The starting design is a nanobody (VHH) of 123 residues, modelled against a HigA-family addiction module antidote protein from Sphaerotilaceae. All structures and binding outcomes here are computer predictions, and none has been measured.

Target sequence: MRATPRPPVLPLAPRGVPLRRPEHPGRFLNRHCLMPLGISQSAAARLLGISRRRVSELVLGQRAMSADTAIRCALAFGVDAGFWLQLQARWDSYHHWRELRERMREGRDRPVQRPPAG

Starting design: EVQLVESGGGLVQAGGSLRLFCAASGFPVSDYVMAWLRQAPGKRREWVATIIRSGRTEYADSVKDRFTISRDNAKNTVSLQMNSLKPEDTAIYFCARVFNVRLGDTPAQLYYWGQGTQVTVSS

The predicted pose of the binder on its target:
């Protein structure tokens, strides 16, 4: 029976990475901007100046909220572009941290090393 | 205190016109996205028209080219000019304000609406 190597030391989530699954900005768009006003996805596409497919993919959480879409949403609904981009950043951070941590736990990536104190 | 008061509704014959008004208080209408919605008996609430902060407008397909949303920043009102009215336009019409949501906000409610004004279009 071969000696097993010591398990790697896994870092804690960096500050600002959500602990719970955040809401996708496209789901926020649907729940807070479209549904309460009865705005169809076709009408939303016209208000945003984007395709109906792009709206559908956003609402389903299948497409990232780009800076372009965030600015268009700010103009159409009065929700600041920074708010949309922060929602997207939280979504991406949550999912990427989970993927990265799984790779480190499986030994496919090195744990991130803490730099020396300066 | 935020308030929206709709007026100008009534009974009109098909092909006629009405102008609805929304008097806003507690905020300047120029700072917000403003909209008109309607709800017919037994139907879901339907979006009618929006005016965004820049003054650009959008309309539901069913009312495009017949209805015009506008605002008067000096009087702090939003209006809806309704031309070529059809019986299908019969509904309660609501004025709505969309919140400005900023980075760091946690919105509990994104919209204010008024009590509505009845529009009835007879054939």
């Amino acid at each position: 029976m071969r000696a097993t190597p010591r398990p790697p030391v896994l870092p804690l989530a960096p500050r600002g990475v959500p602990l719970r699954r955040p809401e996708h900005p496209g789901r926020f768009l649907n729940r807070h901007c479209l549904m309460p006003l009865g705005i169809s996805q076709s009408a939303a596409a016209r208000l945003l100046g984007i395709s109906r497919r792009r709206v559908s993919e956003l609402v389903l959480g299948q497409r990232a909220m780009s800076a372009d879409t965030a600015i268009r949403c700010a103009l159409a609904f009065g929700v600041d572009a920074g708010f949309w981009l922060q929602l997207q950043a939280r979504w991406d951070s949550y999912h990427h941290w989970r993927e990265l941590r799984e790779r480190m736990r499986e030994g496919r990536d090195r744990p991130v090393q803490r730099p020396p104190a300066g | 205190e935020v308030q929206l008061v709709e007026s100008g509704g009534g009974l009109v014959q098909a092909g006629g016109s009405l102008r609805l008004f929304c008097a806003a208080s507690g905020f300047p209408v120029s700072d917000y996205v403003m909209a008109w919605l309607r709800q017919a008996p037994g139907k879901r609430r339907e979006w009618v028209a929006t005016i965004i902060r820049s003054g650009r407008t959008e309309y539901a397909d069913s009312v495009k080219d017949r209805f015009t949303i506008s605002r008067d920043n000096a009087k702090n009102t939003v209006s809806l000019q309704m031309n070529s009215l059809k019986p299908e336009d019969t509904a309660i019409y609501f004025c709505a304000r969309v919140f400005n949501v900023r980075l760091g906000d946690t919105p509990a409610q994104l919209y204010y609406w008024g009590q509505g004004t009845q529009v009835t279009v007879s054939s």

Residues are numbered sequentially along each chain, without an antibody numbering scheme. The binder's CDR3 lies across target Phe28, His32, Pro36, Leu37 and the stretch from Phe77 to Gln86, with binder Val101 making backbone hydrogen bonds to target Gly78 and Asp80. Binder Val33 in CDR1 and Ile52 in CDR2 meet the helix end around target Ala76. The framework also takes part: its Trp47 covers target Gly38, Ile39 and Ala43, while its Asp61 joins CDR2 Glu58 in forming salt bridges with target Arg46.

Each mutant carries one or more swaps in the binder and is compared with the baseline, the best design up to that point.

## Mutant 1: position 52

The CDR2 swap p.Ile52Met is expected to enhance affinity. Isoleucine rests against target Leu75 and Ala76, whereas methionine spans Ala76 and Leu47. The longer, more flexible side chain may fit this nonpolar patch more easily. Elsewhere, binder Phe99 gains target Phe77 and binder Pro107 gains target Phe83, although binder Glu58 loses its salt bridge. Met52 enters the baseline.

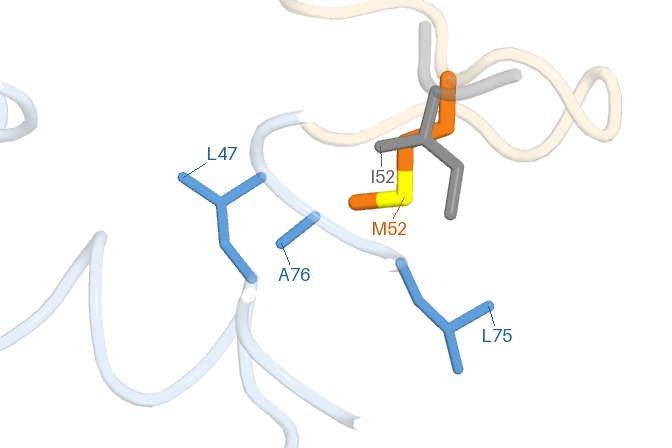
The p.Ile52Met swap, with the old side chain in gray, the new one in orange and target Leu47, Leu75 and Ala76 in blue. The close-ups each come from a single predicted structure, whose polar contacts are dashed; the discussion ignores those that don't recur across predictions.

## Mutant 2: position 103

In CDR3, p.Leu103Val is predicted to be tolerated, with affinity about unchanged. The shorter side chain trades target Gln86 for Gly82, one helical turn away, and binder Arg56 and Phe99 give up some contacts. Either aliphatic residue seems to serve here, and the baseline keeps leucine.

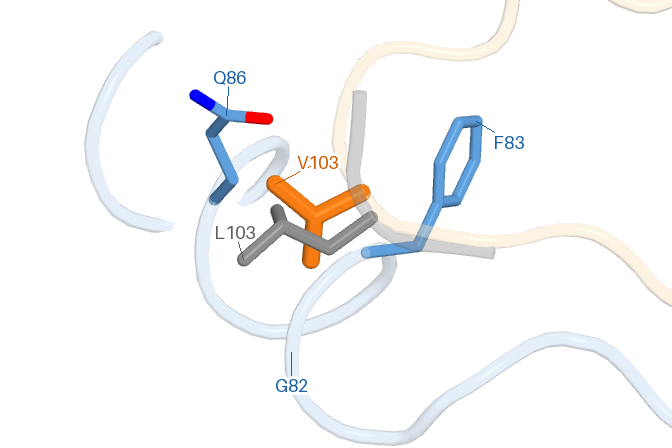
The p.Leu103Val swap beside target Gly82, Phe83 and Gln86.

## Mutant 3: positions 52, 102 and 103

With p.Met52Ile, p.Arg102Lys and p.Leu103Glu, predicted affinity falls. Binder Ile52 keeps target Ala76 but misses Leu47. In CDR3, lysine stays against target Asp80, and glutamate meets target Gly82 and Gln86. Undoing the methionine probably accounts for part of the drop, and an acid near target Asp80 may add to it, but the effects are not separated.

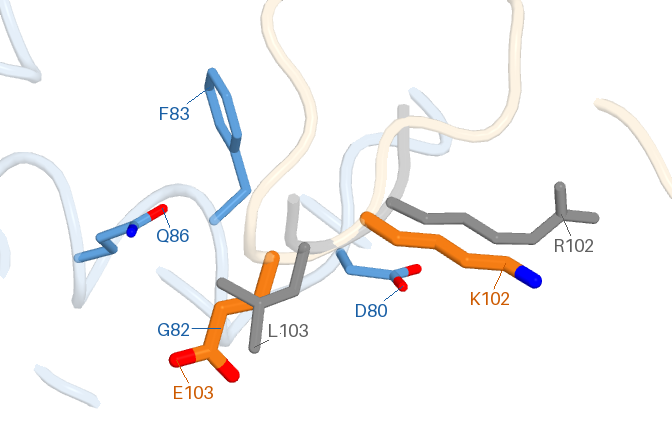
The swaps p.Leu103Glu and p.Arg102Lys with target Asp80, Gly82, Phe83 and Gln86.

## Mutant 4: position 33

The CDR1 swap p.Val33Ile is predicted to destabilize the complex severely. Valine sits against target Ala76 and Phe77, while the isoleucine mutant cannot be placed reliably on the target. The two residues differ by only one methylene group, which suggests that this site has very little spare room.

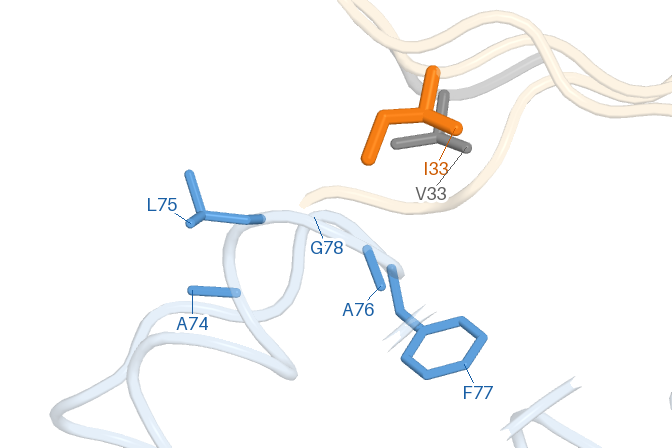
The p.Val33Ile swap next to target residues Ala74 through Gly78.

## Mutant 5: positions 58, 104 and 111

Combining p.Glu58Trp, p.Gly104His and p.Tyr111Phe is expected to reduce affinity. The CDR2 glutamate lies along target Arg46 and Leu47, but its tryptophan replacement finds no lasting partner, and neither does the CDR3 histidine. Binder Phe111 holds target Pro36 and lets go of Leu37. The whole binder shifts, drawing its Trp47 off target Ile39 and Ala43. Removing an acid beside target Arg46 is one plausible contributor.

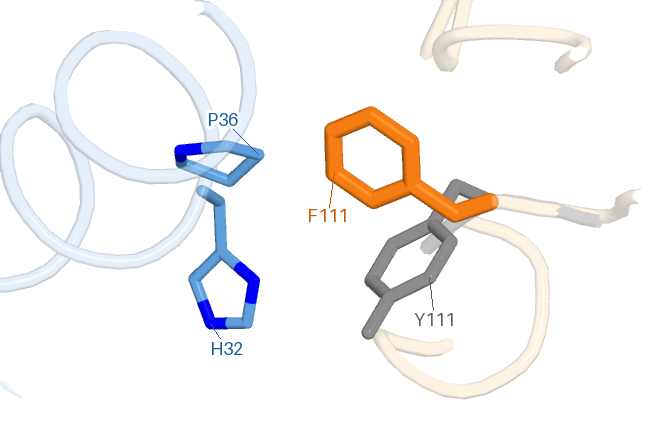
The p.Tyr111Phe swap near target His32 and Pro36, with the old binder laid onto the new pose.

## Mutant 6: positions 101, 105 and 110

The CDR3 swaps p.Val101Ile, p.Asp105Leu and p.Leu110Ile give a lower predicted affinity. Binder Ile101 adds a contact with target Phe28 but loses the backbone hydrogen bonds to Gly78 and Asp80, and its neighbours come away from target Asp80 and Gln86. Binder Leu105 makes no consistent contact, and Ile110 stays on target His32. The added nonpolar contact apparently does not make up for the lost backbone pairing.

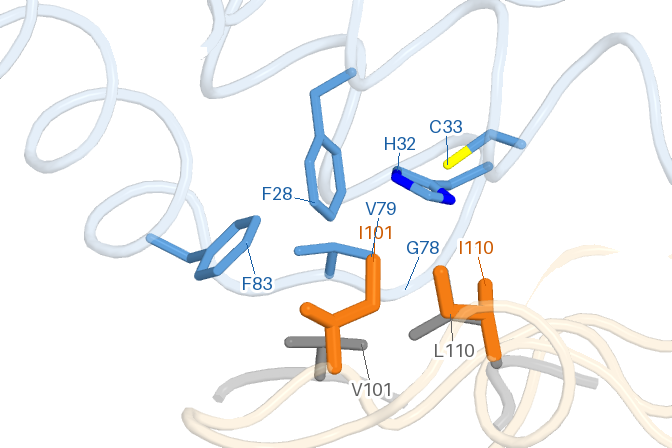
The swaps p.Val101Ile and p.Leu110Ile among target Phe28, His32, Gly78, Val79 and Phe83.

## Mutant 7: positions 98, 105 and 107

Together, p.Val98Glu, p.Asp105Asn and p.Pro107Val in CDR3 are predicted to be highly damaging. No dependable binding arrangement emerges, so only the old contacts offer clues. Glutamate would put a charge near the nonpolar target residues Leu37 and Phe77. Replacing proline removes a rigid ring that rests on target Phe28 and Phe83. Either change could unsettle the loop.

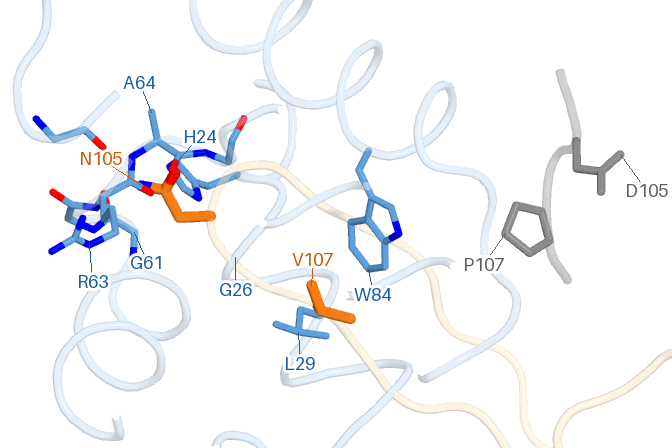
The swaps p.Pro107Val and p.Asp105Asn, laid onto the earlier design's pose, with target residues including His24, Leu29, Arg63 and Trp84.

## Mutant 8: position 33

With p.Val33Asn alone, predicted affinity falls steeply, and the binder's placement becomes uncertain. Asparagine is close to valine in size, but its amide needs hydrogen-bond partners that the side chains of target Ala76 and Phe77 cannot supply. Taken with the isoleucine result, this suggests a site sensitive to both polarity and shape.

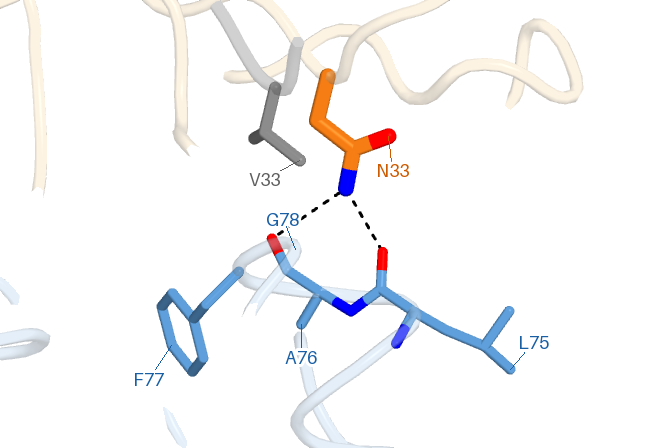
The p.Val33Asn swap facing target Leu75, Ala76, Phe77 and Gly78.

## Mutant 9: positions 33, 101 and 110

The set p.Val33Asn, p.Val101Phe and p.Leu110Phe is expected to reduce affinity sharply. Again there is no trustworthy model of the complex. The new CDR3 rings would need room near target Val79, Phe83 and His32. However, the asparagine causes a large predicted loss by itself, so this mutant says little about either phenylalanine.

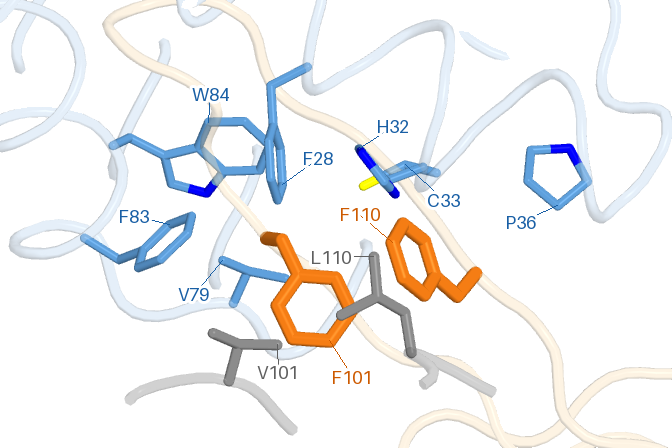
The swaps p.Val101Phe and p.Leu110Phe, laid onto the earlier design's pose, near target Phe28, His32, Val79 and Phe83.

## Mutant 10: positions 53, 110 and 111

For p.Arg53Phe, p.Leu110Ser and p.Tyr111Trp, predicted affinity is far lower, and the binder finds no convincing position. In the baseline, CDR2 Arg53 only grazes target Ala74 and Gly78. Serine would remove the nonpolar cover over target His32, and tryptophan might crowd target Pro36 and Leu37, though no single swap can be blamed.

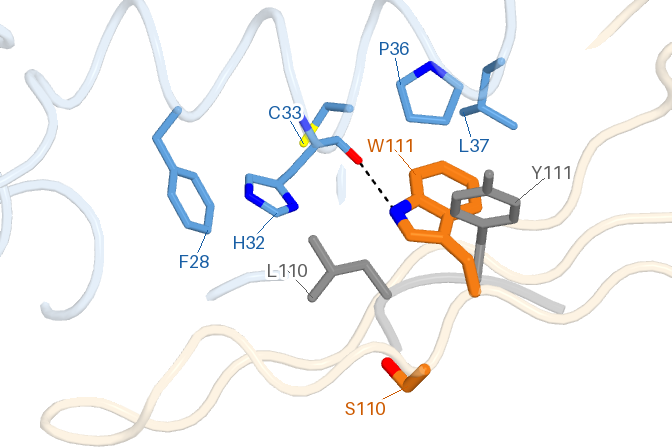
The swaps p.Tyr111Trp and p.Leu110Ser with target Phe28, His32, Cys33, Pro36 and Leu37.

## Mutant 11: positions 98, 99 and 103

In CDR3, p.Val98Phe, p.Phe99Trp and p.Leu103Val are jointly predicted to stabilize the complex. Binder Phe98 settles against target Leu37 and Phe77, which valine hardly reaches. Binder Trp99 only brushes target Phe77 and Gly78, giving up the old ring's packing with Cys33, Phe77 and Val79. Binder Val103 meets target Gly82, as it did in its neutral solo test. Better filling at position 98 is a likely explanation, although that swap is not isolated. All three join the baseline.

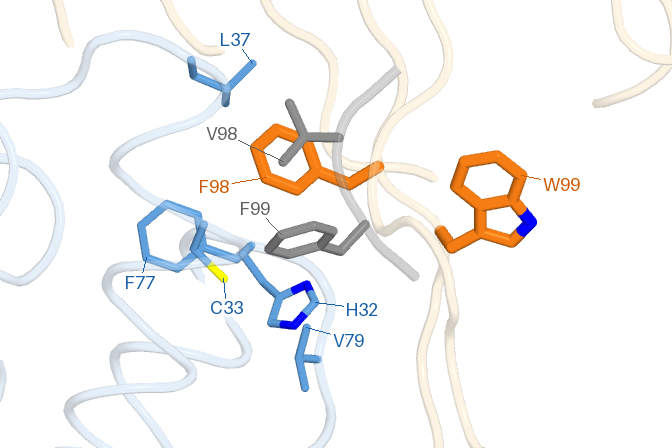
The swaps p.Phe99Trp and p.Val98Phe among target His32, Cys33, Leu37, Phe77 and Val79.

## Mutant 12: positions 52, 53 and 103

The combination of p.Met52Ile, p.Arg53Met and p.Val103Asn is predicted to be very damaging. Each binder position loses something: Ile52 no longer reaches target Leu75, Met53 cannot make arginine's hydrogen bond to the backbone of target Ala74, and Asn103 leaves target Gly82. New contacts from binder Trp99 to target Phe28 and Val79 appear unable to offset this loosening of both CDR2 and CDR3.

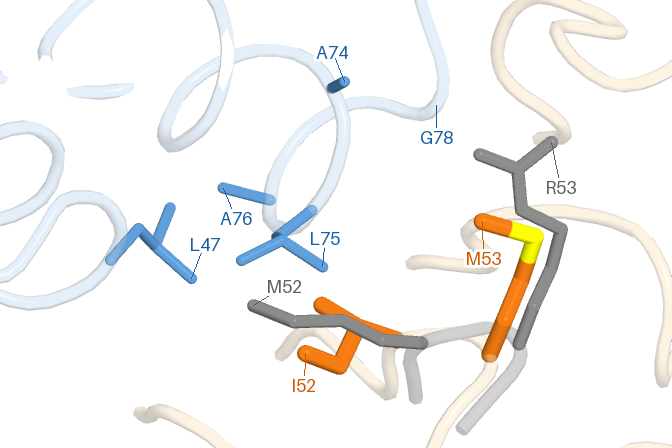
The swaps p.Met52Ile and p.Arg53Met beside target Leu47, Ala74, Leu75, Ala76 and Gly78.

## Mutant 13: positions 53, 99 and 111

With p.Arg53Gln, p.Trp99Leu and p.Tyr111Ala, predicted affinity rises. Binder Gln53 drops the hydrogen bond to target Ala74, Leu99 remains marginal, and Ala111 keeps target Leu37 while releasing Pro36. The gains lie elsewhere. Framework Arg45 hydrogen-bonds to the backbone of target Pro36, framework Trp47 pairs its backbone with target Gly38, and binder Leu110 reaches target Cys33. Smaller CDR3 side chains may let the framework seat more closely. All three swaps are carried forward.

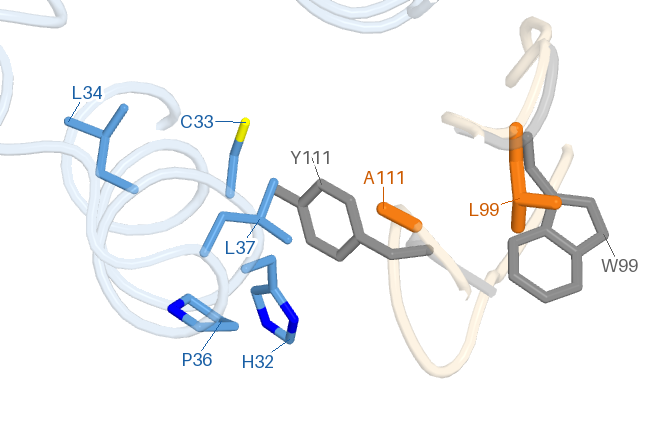
The swaps p.Tyr111Ala and p.Trp99Leu along target His32, Cys33, Leu34, Pro36 and Leu37.

## Mutant 14: position 101

The single CDR3 swap p.Val101Tyr is expected to reduce affinity. Tyrosine preserves the backbone hydrogen bonds to target Gly78 and Asp80 and the contact with Val79, but it loses Phe83. Backbone pairing therefore seems to be only part of this position's role, with compact valine fitting the adjoining nonpolar surface better than a large ring does.

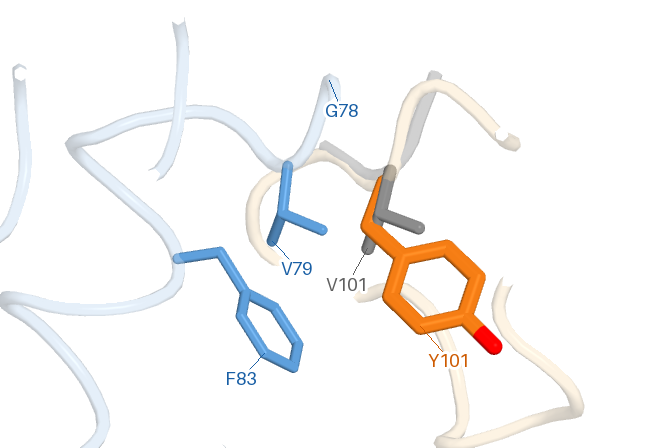
The p.Val101Tyr swap against target Gly78, Val79 and Phe83.

## Mutant 15: positions 33, 100 and 102

After p.Val33Leu, p.Asn100Asp and p.Arg102His, predicted affinity is much lower. The contacts do not explain so large a drop. Binder Leu33 still meets target Ala76, Asp100 stays peripheral, and His102 even gains a hydrogen bond to target Asp80, while binder Met52 loses target Leu75. The earlier sensitivity of position 33 makes the larger leucine a suspect.

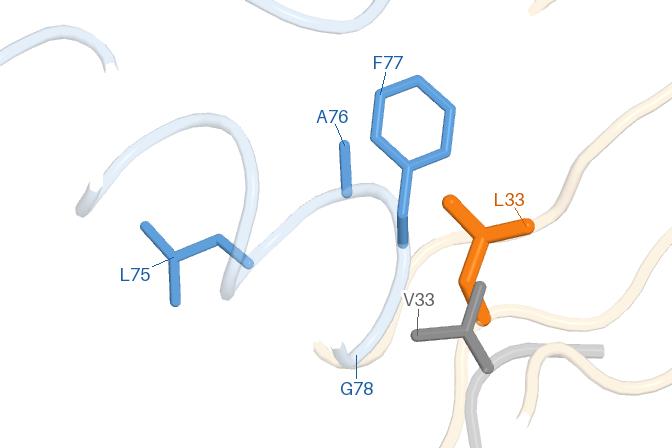
The p.Val33Leu swap with target Leu75, Ala76, Phe77 and Gly78.

## Mutant 16: positions 98, 101 and 102

The CDR3 swaps p.Phe98Leu, p.Val101Lys and p.Arg102Tyr are predicted to destabilize the complex. Binder Leu98 retains target Leu37 and Phe77, but Lys101 loses the backbone hydrogen bonds and only skims target Gly78 and Val79. Binder Tyr102 moves from target Asp80 onto Phe28, Val79 and Phe83. A charged lysine probably suits valine's nonpolar site poorly, and the loop appears to rearrange around it.

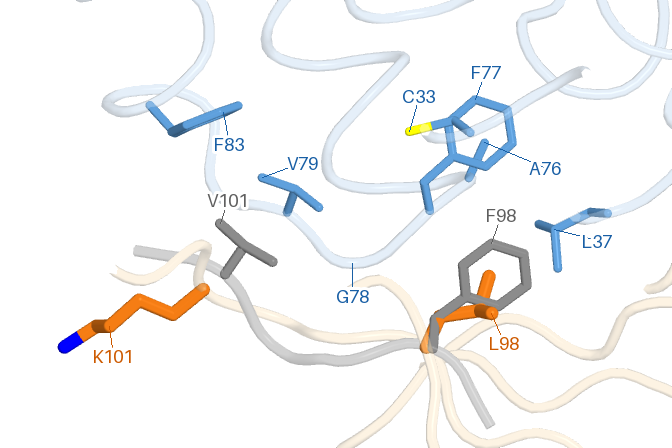
The swaps p.Val101Lys and p.Phe98Leu near target Leu37, Phe77, Gly78, Val79 and Phe83.

## The best design and what the target wants

Mutant 13 is the best design overall, with a predicted affinity far higher than that of the start and a confidently modelled interface. It carries p.Ile52Met, p.Arg53Gln, p.Val98Phe, p.Phe99Leu, p.Leu103Val and p.Tyr111Ala.

Final design: EVQLVESGGGLVQAGGSLRLFCAASGFPVSDYVMAWLRQAPGKRREWVATIMQSGRTEYADSVKDRFTISRDNAKNTVSLQMNSLKPEDTAIYFCARFLNVRVGDTPAQLAYWGQGTQVTVSS

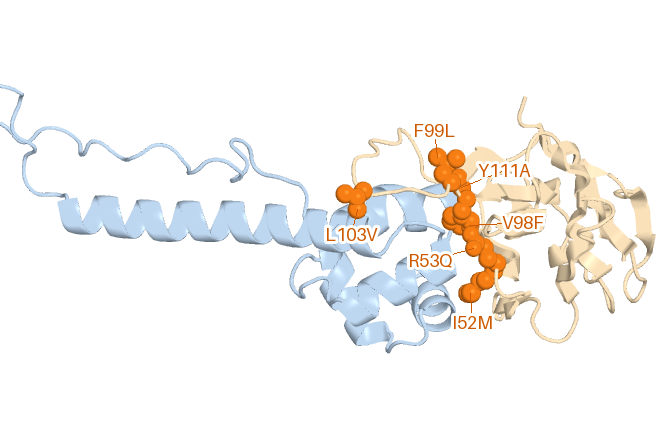
The whole final complex, with the target in pale blue, the binder in pale orange and the side chains that differ from the start as orange spheres.

The predictions favor closely sized nonpolar side chains along the target stretch from Leu75 to Phe83. Binder position 33 does best with valine against target Ala76. Position 101 also prefers valine, which combines backbone bonds to target Gly78 and Asp80 with packing against Val79 and Phe83. Methionine is favored over isoleucine at binder position 52. Phenylalanine at 98, bridging target Leu37 and Phe77, and smaller residues at 99 and 111 are supported only as parts of combinations.

Around this core, the favored design keeps binder Arg45 and Trp47 against the target backbone from Pro36 to Gly38, acidic Glu58 and Asp61 beside target Arg46, and Leu110 over target His32 and Cys33. Binder position 103 accepts leucine or valine. The clearest things to avoid are a larger or polar residue at binder position 33 and added bulk at 101. With less certainty, since they come only alongside other swaps, the predictions also disfavor charge at 98 or 101 and polar side chains at 103 or 110.